# Reading an antibody interface on a DUF5615 protein

The target, a DUF5615 domain-containing protein from Terriglobia: MRARLLADADLRYGIVRGLRRREPTVDFQPSQRLIADGVEDPDVLALAAGLERVLVSHDFRTMPGHFYRFLEFRQSPGVILIPQMMPIGQAVEELQMAWACKEAEEFRNQITYLPL

The starting antibody Fv, heavy and light variable domains: VH: EVQLQESGPSLVKPSQTLSLTCSVTGDSITSHLWSWIRKFPGNKLEYMGYIGFKGKTKYHPSLKSRISITRDTSKNQYYLQLNSVTTEDTATYYCAREELEYWGQGTSVTVSS VL: DIVLTQSPATLSVTPGDSVSLSCRASQSVAAFLHWYQQKSHESPRLLIKYADYRESGIPSRFSGSGSGTDFTLSINSVETEDFGMYFCQQEFGFRYTFGGGTKLEIK

Here is the predicted structure of the unmutated complex.
């Protein structure tokens, strides 16, 4: 079963649009409607888990620490981290490869760093 | 199908310990987070605390000094202990899964001398 | 704790009417607001999660909206089985709190 994805508020939208264009069946939800400014990483992780979505984010600095604290209490569908400086085209290719080649269960309870 | 069922005494005397059991079928208690909630007379609901899938607990601050949530993974059960009860602890007690998407039937507990 | 205020406390309607139930939070909870139904002698039943996601098996006449501090549960064409209590609940770390409820009763 393919992973369902949630874009963190800071994820460059070109990545969401680019993956949807390449993979029309992908379920990739932007978070802007769901997350207001000031929502912190623990609450973003709770939202992703409640929606059963793998969180896709640029936050290499603070997300890993919050993720492992979250796992003290609840399971997570997982997190995919993409470097902020990665060009959009490369980011889309890397995310497409991860999404197409991994079952949803393979992301569970871990961080997948791109590039693979 | 996931099912939860509370069991325990319906009457407890003041100053005693209330002990309740939640029996879970259709799911493993090591796969999710599990909660206790109570409903007071007058329909007021209070979230009491939870036990995480790895066994770590967190409690409502107002109950922290007298609540304990534990589990027995071999029986697929988790438990509520509430010490030093008063008549204000009279309520219907529910167990619930993680997102509060599955609830037990509830068990009515009266604290009275 | 985040206080959730539900209004009205009681709403008397005839089957077939459409209704809206209000939940207001004392501070922003973003979309972290859920709705439950509790009929007499039953446990609560999750209807809507994260403001507007209908839980599987819930009839399409139920819908949710809102974000931040103001949330609405809408029921289009109330059926006789819909009478009972409705609660909102916010999810914010451990600080889960519930609204006081709205009783939906037959007029």
């Amino acid at each position: 079963m393919r992973a369902r994805l949630l874009a963190d508020a800071d994820l460059r939208y070109g990545i969401v649009r680019g993956l949807r264009r390449r993979e029309p069946t992908v379920d990739f939800q932007p978070s802007q409607r769901l997350i207001a400014d000031g929502v912190e990483d623990p609450d973003v992780l709770a939202l992703a888990a409640g929606l059963e979505r793998v969180l896709v984010s640029h936050d290499f600095r603070t997300m890993p620490g919050h993720f492992y604290r979250f796992l003290e209490f609840r399971q997570s569908p997982g997190v995919i981290l993409i470097p902020q400086m990665m060009p959009i085209g490369q980011a889309v290719e890397e995310l497409q490869m991860a999404w197409a080649c991994k079952e949803a269960e393979e992301f569970r309870n871990q961080i997948t760093y791109l590039p693979l | 199908e996931v099912q939860l069922q509370e069991s325990g005494p319906s009457l407890v005397k003041p100053s005693q310990t209330l002990s309740l059991t939640c029996s879970v079928t259709g799911d493993s208690i090591t796969s999710h987070l599990w909660s206790w909630i109570r409903k007071f007379p007058g329909n007021k609901l209070e979230y009491m605390g939870y036990i995480g899938f790895k066994g770590k607990t967190k409690y409502h601050p107002s109950l922290k000094s007298r609540i304990s949530i534990t589990r027995d993974t071999s029986k697929n059960q988790y438990y509520l202990q509430l010490n030093s009860v008063t008549t204000e602890d009279t309520a219907t007690y529910y167990c619930a899964r993680e997102e509060l998407e599955y609830w037990g039937q509830g068990t009515s507990v009266t604290v009275s001398s | 704790d985040i206080v959730l205020t539900q209004s009205p406390a009681t709403l008397s309607v005839t089957p077939g009417d459409s209704v809206s139930l209000s939940c207001r939070a004392s501070q922003s909870v973003a979309a972290f607001l859920h709705w439950y139904q509790q009929k007499s002698h039953e446990s609560p039943r999750l209807l809507i999660k994260y403001a507007d996601y209908r839980e599987s098996g819930i009839p399409s006449r139920f819908s949710g909206s809102g974000s931040g501090t103001d949330f609405t549960l809408s029921i289009n064409s109330v059926e006789t089985e819909d009478f009972g209590m409705y609660f909102c609940q916010q999810e914010f770390g451990f600080r889960y709190t519930f609204g006081g409820g709205t009783k939906l009763e037959i007029k």

The site has two neighbouring patches. The light chain faces target helix residues including Leu34, Asp43, Leu47, Gly50 and Leu51, while the heavy chain meets Leu71, Glu72 and Phe73 at a helix end and Arg74 and Gln75 in the following loop.

All structures and binding outcomes here are predictions, with no measured affinities behind them. Numbering is sequential along each chain. Antibody residues are marked heavy or light, and other numbered residues are the target's. Each design is built on and compared with the reference, the best design so far.

## Contacts on the two patches

Q: Heavy Ser31 (CDR-H1) hydrogen-bonds through its backbone to Gln75. In CDR-H2, heavy Gly52 grazes Phe73, and heavy Phe53 lies against Leu71, Phe73, Arg74 and Gln75. What follows from heavy Ser31 to Asn, Gly52 to Arg and Phe53 to Val?

A: The design is far less likely to bind, by the model, and has no reliable pose. Valine may cover too little surface, or arginine may crowd the loop.

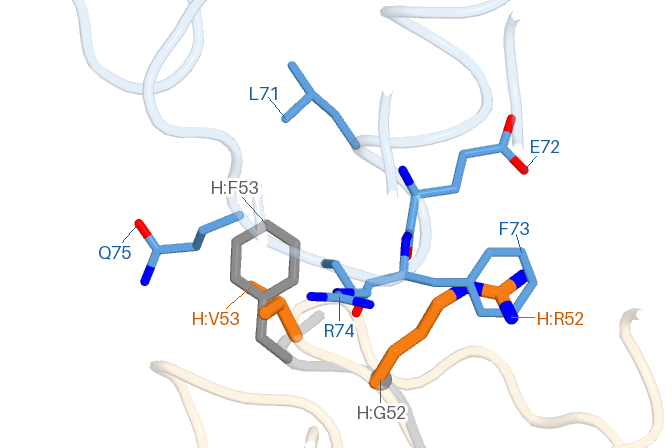
Heavy Phe53 to Val and Gly52 to Arg, overlaid on the reference pose near Leu71 through Gln75, with old side chains gray, new ones orange and target residues blue. Here and below, any dashes link polar atoms that lie close in one sampled model; some don't hold up in repeat predictions, and the text doesn't count them.

Q: Heavy Leu33 (CDR-H1) touches Phe73 and Arg74, heavy Tyr50 (CDR-H2) touches Phe73, and light Phe32 (CDR-L1) meets Asp43 and Leu47. How do heavy Leu33 to Tyr, heavy Tyr50 to Trp and light Phe32 to Trp fare?

A: Predicted binding becomes far less likely. No dependable pose emerges. Every swap adds bulk, so crowding is plausible, though none is tested alone.

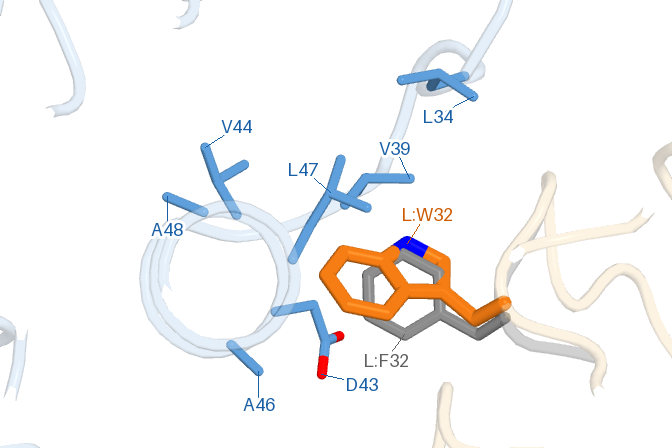
Light Phe32 to Trp, overlaid on the reference pose near Val39, Asp43 and Leu47.

Q: Light Tyr50 (CDR-L2) rests on Leu47, Gly50 and Leu51. What does light Tyr50 to Lys do?

A: By the model, this design is far less likely to bind, and its placement is uncertain. A flexible, charged chain is probably a poor substitute for a ring on this nonpolar surface.

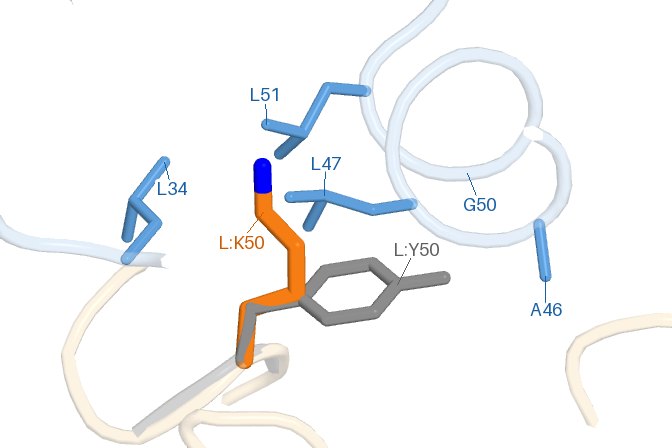
Light Tyr50 to Lys, overlaid on the reference pose near Leu47, Gly50 and Leu51.

## CDR-H2 and the CDR3 loops

Q: Heavy Phe53 packs along Leu71, Phe73, Arg74 and Gln75, and shares a backbone hydrogen bond with Phe73. What about heavy Phe53 to Trp?

A: The design is more likely to bind, by the model, and becomes the reference. Tryptophan keeps those contacts and adds a hydrogen bond to the Leu71 backbone, although heavy Glu99 (CDR-H3) loses its packing on Gly50. The indole probably helps by combining a broad face with an NH donor that phenylalanine lacks.

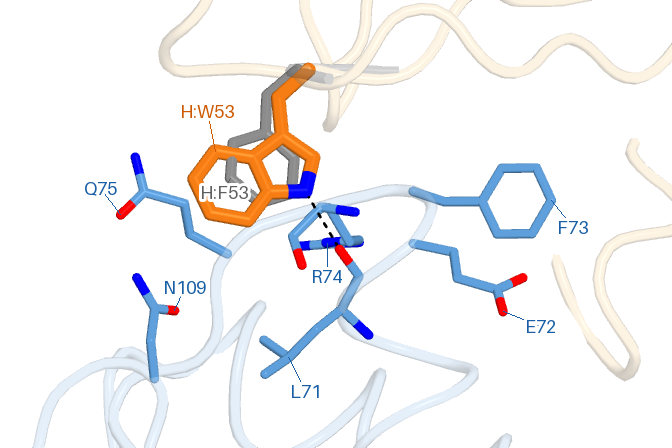
Heavy Phe53 to Trp beside Leu71, Phe73, Arg74 and Gln75.

Q: Heavy Glu98 (CDR-H3) forms a salt bridge with Arg74, light Phe32 packs on Asp43 and Leu47, and light Phe94 (CDR-L3) skims Pro42, Asp43 and Ala46. What comes of heavy Glu98 to Tyr, light Phe32 to Gly and light Phe94 to Ser?

A: The model makes binding far less likely and settles on no pose. Removing an acid and both rings may weaken both patches at once.

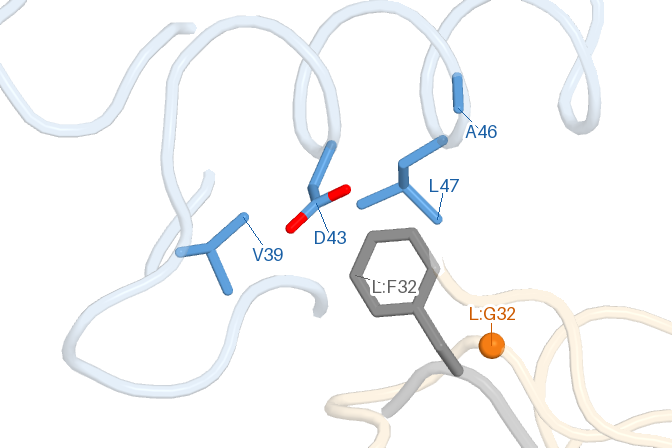
Light Phe32 to Gly near Val39, Asp43, Ala46 and Leu47.

Q: Heavy Trp53 bonds to Leu71 and covers Phe73 through Gln75, heavy Lys54 (CDR-H2) brushes Leu71 and Glu72, and light Glu91 (CDR-L3) has no steady contact. How do heavy Trp53 to Glu, heavy Lys54 to Met and light Glu91 to Tyr compare?

A: This design is far less likely to bind, by the model. It has no trustworthy pose. Losing the indole is a plausible cause, as is shifting the loop toward negative charge beside Glu72.

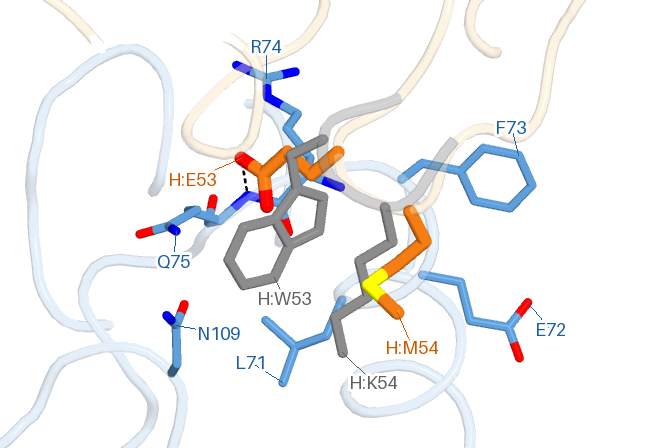
Heavy Trp53 to Glu and Lys54 to Met near Leu71, Glu72 and Phe73.

## CDR-L2 and the Phe73 patch

Q: In the reference, light Tyr50 hydrogen-bonds to the Ala46 backbone while covering Leu47, Gly50 and Leu51. What happens with light Tyr50 to Thr?

A: Binding is far less likely, by the model. Threonine reaches only Leu47, and light Tyr53 (CDR-L2) loses Leu51, though heavy Glu99 regains Gly50. Together with the lysine result, this suggests the position needs a ring's reach and flat surface.

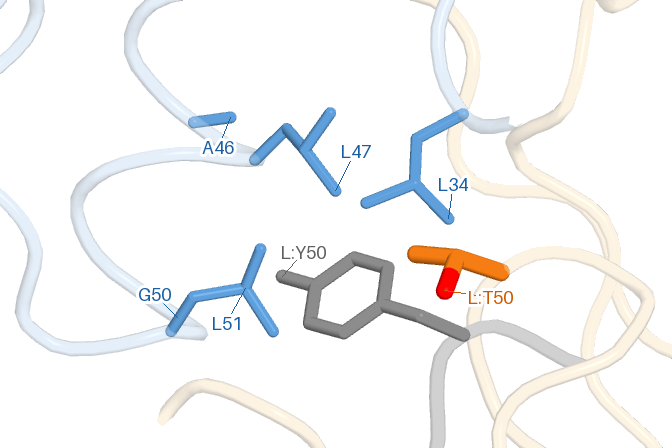
Light Tyr50 to Thr beside Ala46, Leu47, Gly50 and Leu51.

Q: Light Tyr50 holds those same contacts. In CDR-L3, light Phe92 packs on Asp43 and light Gly93 bonds to it through the backbone. What results from light Tyr50 to Phe, Phe92 to Arg and Gly93 to Glu?

A: The design is less likely to bind, by the model. Phenylalanine keeps the packing but lacks the hydroxyl to bond with Ala46, and glutamate makes no steady contact. Arginine gains a salt bridge with Asp43 and a hydrogen bond to the Gly38 backbone, which apparently do not offset the losses.

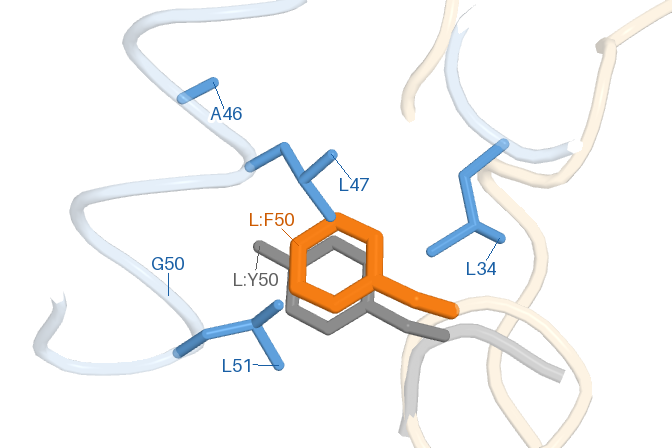
Light Tyr50 to Phe beside Ala46, Leu47, Gly50 and Leu51.

Q: Heavy Leu33 and heavy Tyr50 pack on Phe73, which heavy Gly52 just reaches. What of heavy Leu33 to Phe, Tyr50 to Asp and Gly52 to Phe?

A: The model rates this design far less likely to bind and cannot place it with confidence. The new rings may crowd Phe73, while aspartate offers it little nonpolar surface.

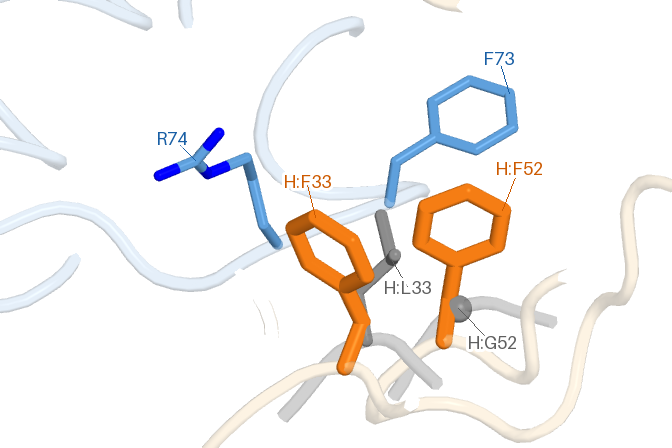
Heavy Leu33 to Phe and Gly52 to Phe near Phe73 and Arg74.

Q: Heavy Trp53 spans Leu71 and Phe73 through Gln75, heavy Glu99 pairs with Arg74, and light Ala31 (CDR-L1) touches Leu34. How do heavy Trp53 to Tyr, heavy Glu99 to Pro and light Ala31 to Val turn out?

A: They leave the design far less likely to bind, by the model. Without a reliable pose, contacts cannot explain why. Proline might distort the short CDR-H3, but either other swap could contribute.

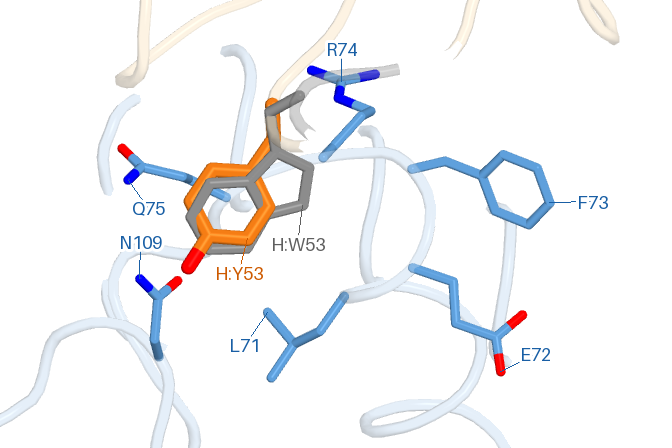
Heavy Trp53 to Tyr near Leu71, Phe73, Arg74 and Gln75.

## CDR-H1 and the light-chain loops

Q: Heavy Ser31 bonds to Gln75 through its backbone. What does heavy Ser31 to Gln do?

A: The design is about as likely to bind, by the model, and the reference stands. Glutamine keeps the backbone bond and adds a side-chain bond to Gln75. That bond may be worth little because it replaces bonds to water.

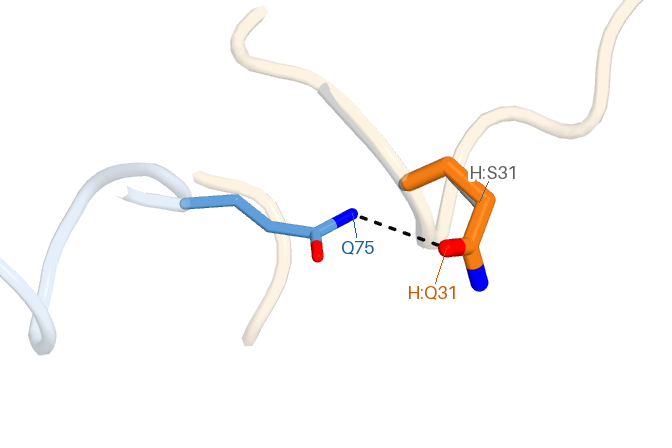
Heavy Ser31 to Gln beside Gln75.

Q: Heavy Glu98 pairs with Arg74, light Phe32 covers Asp43 and Leu47, and light Phe92 touches Asp43. What follows from heavy Glu98 to Asp, light Phe32 to Val and light Phe92 to Ile?

A: By the model, the design is less likely to bind. Aspartate retains the salt bridge, isoleucine still meets Asp43, and light Phe94 gains Phe70. Valine, however, only brushes Leu47, making lost packing there the likeliest cause.

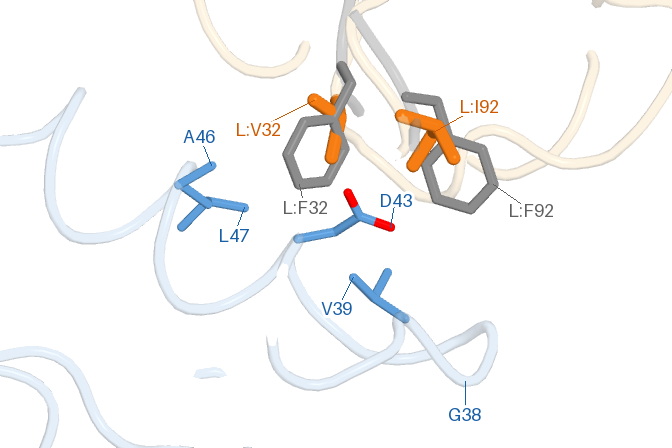
Light Phe32 to Val and Phe92 to Ile near Val39, Asp43 and Leu47.

Q: Heavy Ser31 bonds to Gln75, light Tyr53 bonds to Gln29 and packs on Leu34 and Leu51, and light Phe92 meets Asp43. How do heavy Ser31 to Ile, light Tyr53 to Thr and light Phe92 to Trp fare?

A: Predicted binding is far less likely. Isoleucine preserves the backbone bond, but threonine keeps only Leu51 and tryptophan trades Asp43 for Val39. Uncovering Leu34 may account for part of the drop.

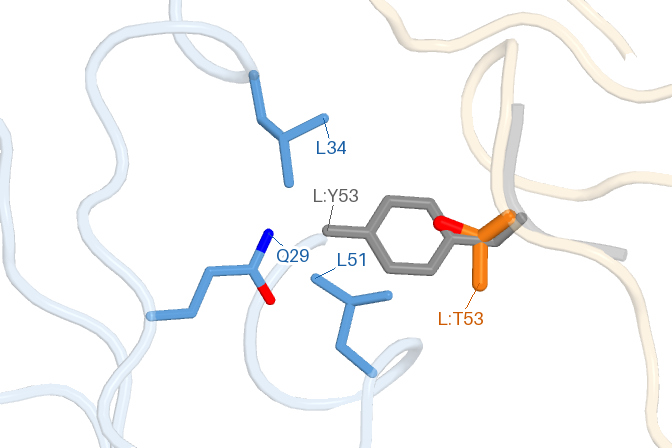
Light Tyr53 to Thr beside Gln29, Leu34 and Leu51.

Q: Heavy Ser31 bonds to Gln75, heavy Leu33 packs on Phe73, and light Tyr53 contacts Gln29, Leu34 and Leu51. What comes of heavy Ser31 to Gln, heavy Leu33 to Ala and light Tyr53 to Phe?

A: This design is more likely to bind, by the model, and all three swaps enter the reference. Glutamine again adds its bond to Gln75. Alanine only grazes Phe73 and Arg74, while heavy Lys58 now packs on Phe73. Phenylalanine covers Gln29, Leu34 and Leu51 without the hydrogen bond. Since glutamine alone changes little, the gain probably involves extra room near Phe73, the less polar ring, or both.

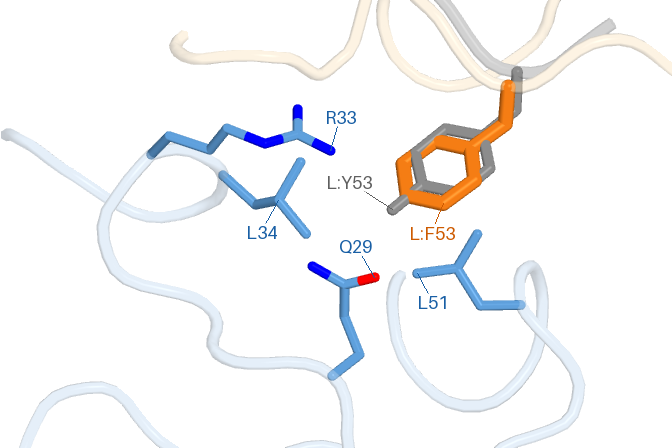
Light Tyr53 to Phe near Gln29, Arg33, Leu34 and Leu51.

Q: Light Ala31 touches Leu34, light Phe92 packs on Asp43, and light Gly93 now only skims Asp43. What about light Ala31 to Thr, Phe92 to Trp and Gly93 to Leu?

A: The design is far less likely to bind, by the model. Threonine adds a bond to the Leu34 backbone, tryptophan meets Val39 and Asp43, leucine hardly reaches Asp43, and heavy Lys58 loses Phe73. These contacts do not readily explain so large a drop; the added bulk may strain the loops.

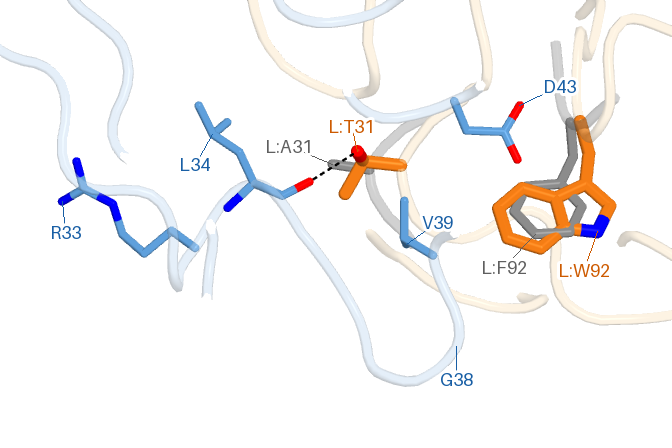
Light Ala31 to Thr and Phe92 to Trp near Leu34, Val39 and Asp43.

## The charged contacts and their neighbours

Q: Heavy Lys56 (CDR-H2) forms a salt bridge with Glu72 and packs on Phe73, heavy Glu99 pairs with Arg74, and light Phe92 touches Asp43. What results from heavy Lys56 to Gly, heavy Glu99 to Leu and light Phe92 to Leu?

A: The model finds this design more likely to bind, and it becomes the reference. Both salt bridges disappear, and glycine scarcely touches Phe73. Heavy Leu99 packs on Gly50, light Leu92 keeps Asp43, and light Phe94 gains Pro42. Nonpolar packing may outweigh the lost charge pairs, especially with heavy Glu98 still serving Arg74, but no single swap can take the credit.

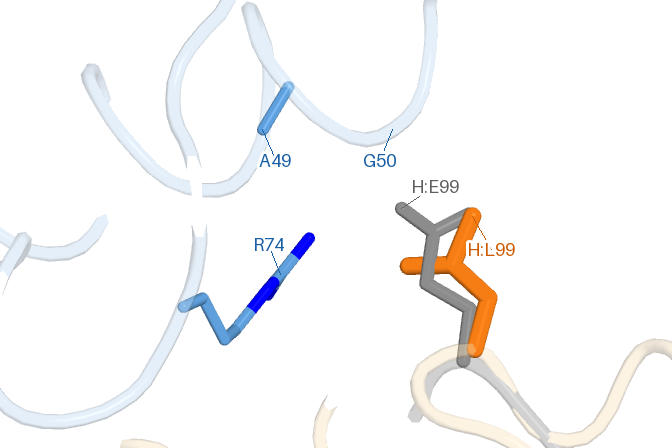
Heavy Glu99 to Leu near Ala49, Gly50 and Arg74.

Q: Heavy Ala33 grazes Phe73 and Arg74, heavy Trp53 bonds to Leu71 and Phe73 and covers Phe73 through Gln75, and light Tyr50 bonds to Ala46 while covering Leu47, Gly50 and Leu51. How do heavy Ala33 to Asp, heavy Trp53 to Tyr and light Tyr50 to Phe compare?

A: Binding is far less likely, by the model. Aspartate merely brushes Phe73. Tyrosine keeps the Leu71 bond and packs there, but loses Gln75 and the backbone bond with Phe73; phenylalanine loses Ala46. Arg74 switches from heavy Glu98 to light Glu91, and light Ala31 loses its backbone bond with Leu34. These scattered changes suggest a shifted fit.

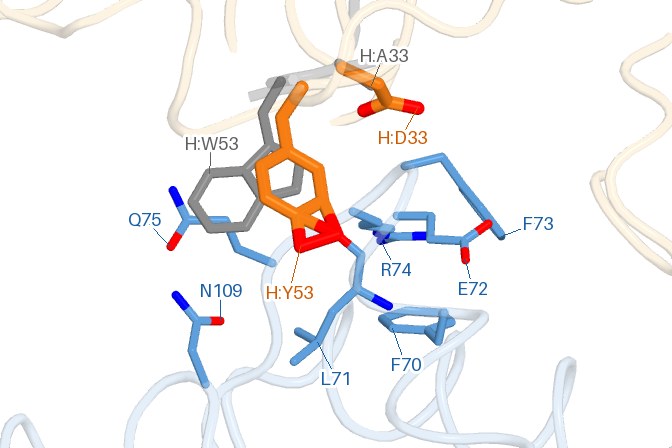
Heavy Trp53 to Tyr and Ala33 to Asp near Leu71, Phe73, Arg74 and Gln75.

## What the target wants

The best design overall carries heavy Gln31, Ala33, Trp53, Gly56 and Leu99 with light Phe53 and Leu92. By the model, it is far more likely to bind than the start, with a confidently predicted interface.

Its sequence: VH: EVQLQESGPSLVKPSQTLSLTCSVTGDSITQHAWSWIRKFPGNKLEYMGYIGWKGGTKYHPSLKSRISITRDTSKNQYYLQLNSVTTEDTATYYCARELLEYWGQGTSVTVSS VL: DIVLTQSPATLSVTPGDSVSLSCRASQSVAAFLHWYQQKSHESPRLLIKYADFRESGIPSRFSGSGSGTDFTLSINSVETEDFGMYFCQQELGFRYTFGGGTKLEIK

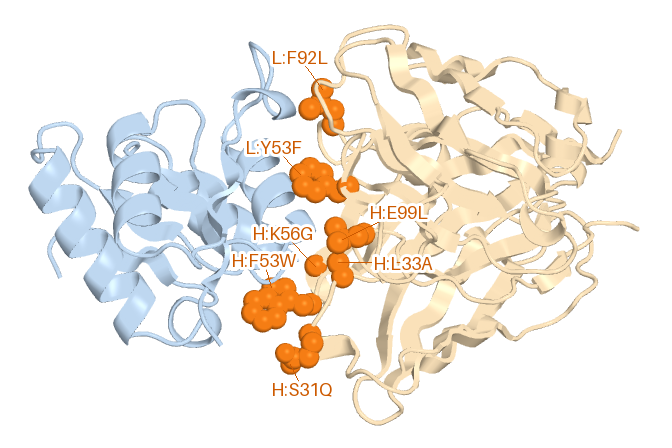
The whole final complex, with the target pale blue, the binder pale orange and side chains that differ from the start as orange spheres.

The predictions favor an aromatic anchor on each patch: heavy Trp53, covering Phe73 through Gln75 and bonding to the Leu71 backbone, and light Tyr50, covering Leu47, Gly50 and Leu51 and bonding to Ala46. Single swaps support both.

Combined swaps give weaker support for phenylalanine at light 32 and 53, an acid at heavy 98 for Arg74, small residues at heavy 33 and 52, and leucine at heavy 99 and light 92. Heavy Tyr50 on Phe73, light Asp52 paired with Arg33, and light Lys49 bonded to the Gly50 backbone also remain in the interface.

The predictions disfavor short or charged replacements for the anchor rings and, less certainly, crowding around Phe73 or tryptophan at light 92. An added hydrogen bond or salt bridge does not by itself ensure better predicted binding; well-fitted packing appears to matter more.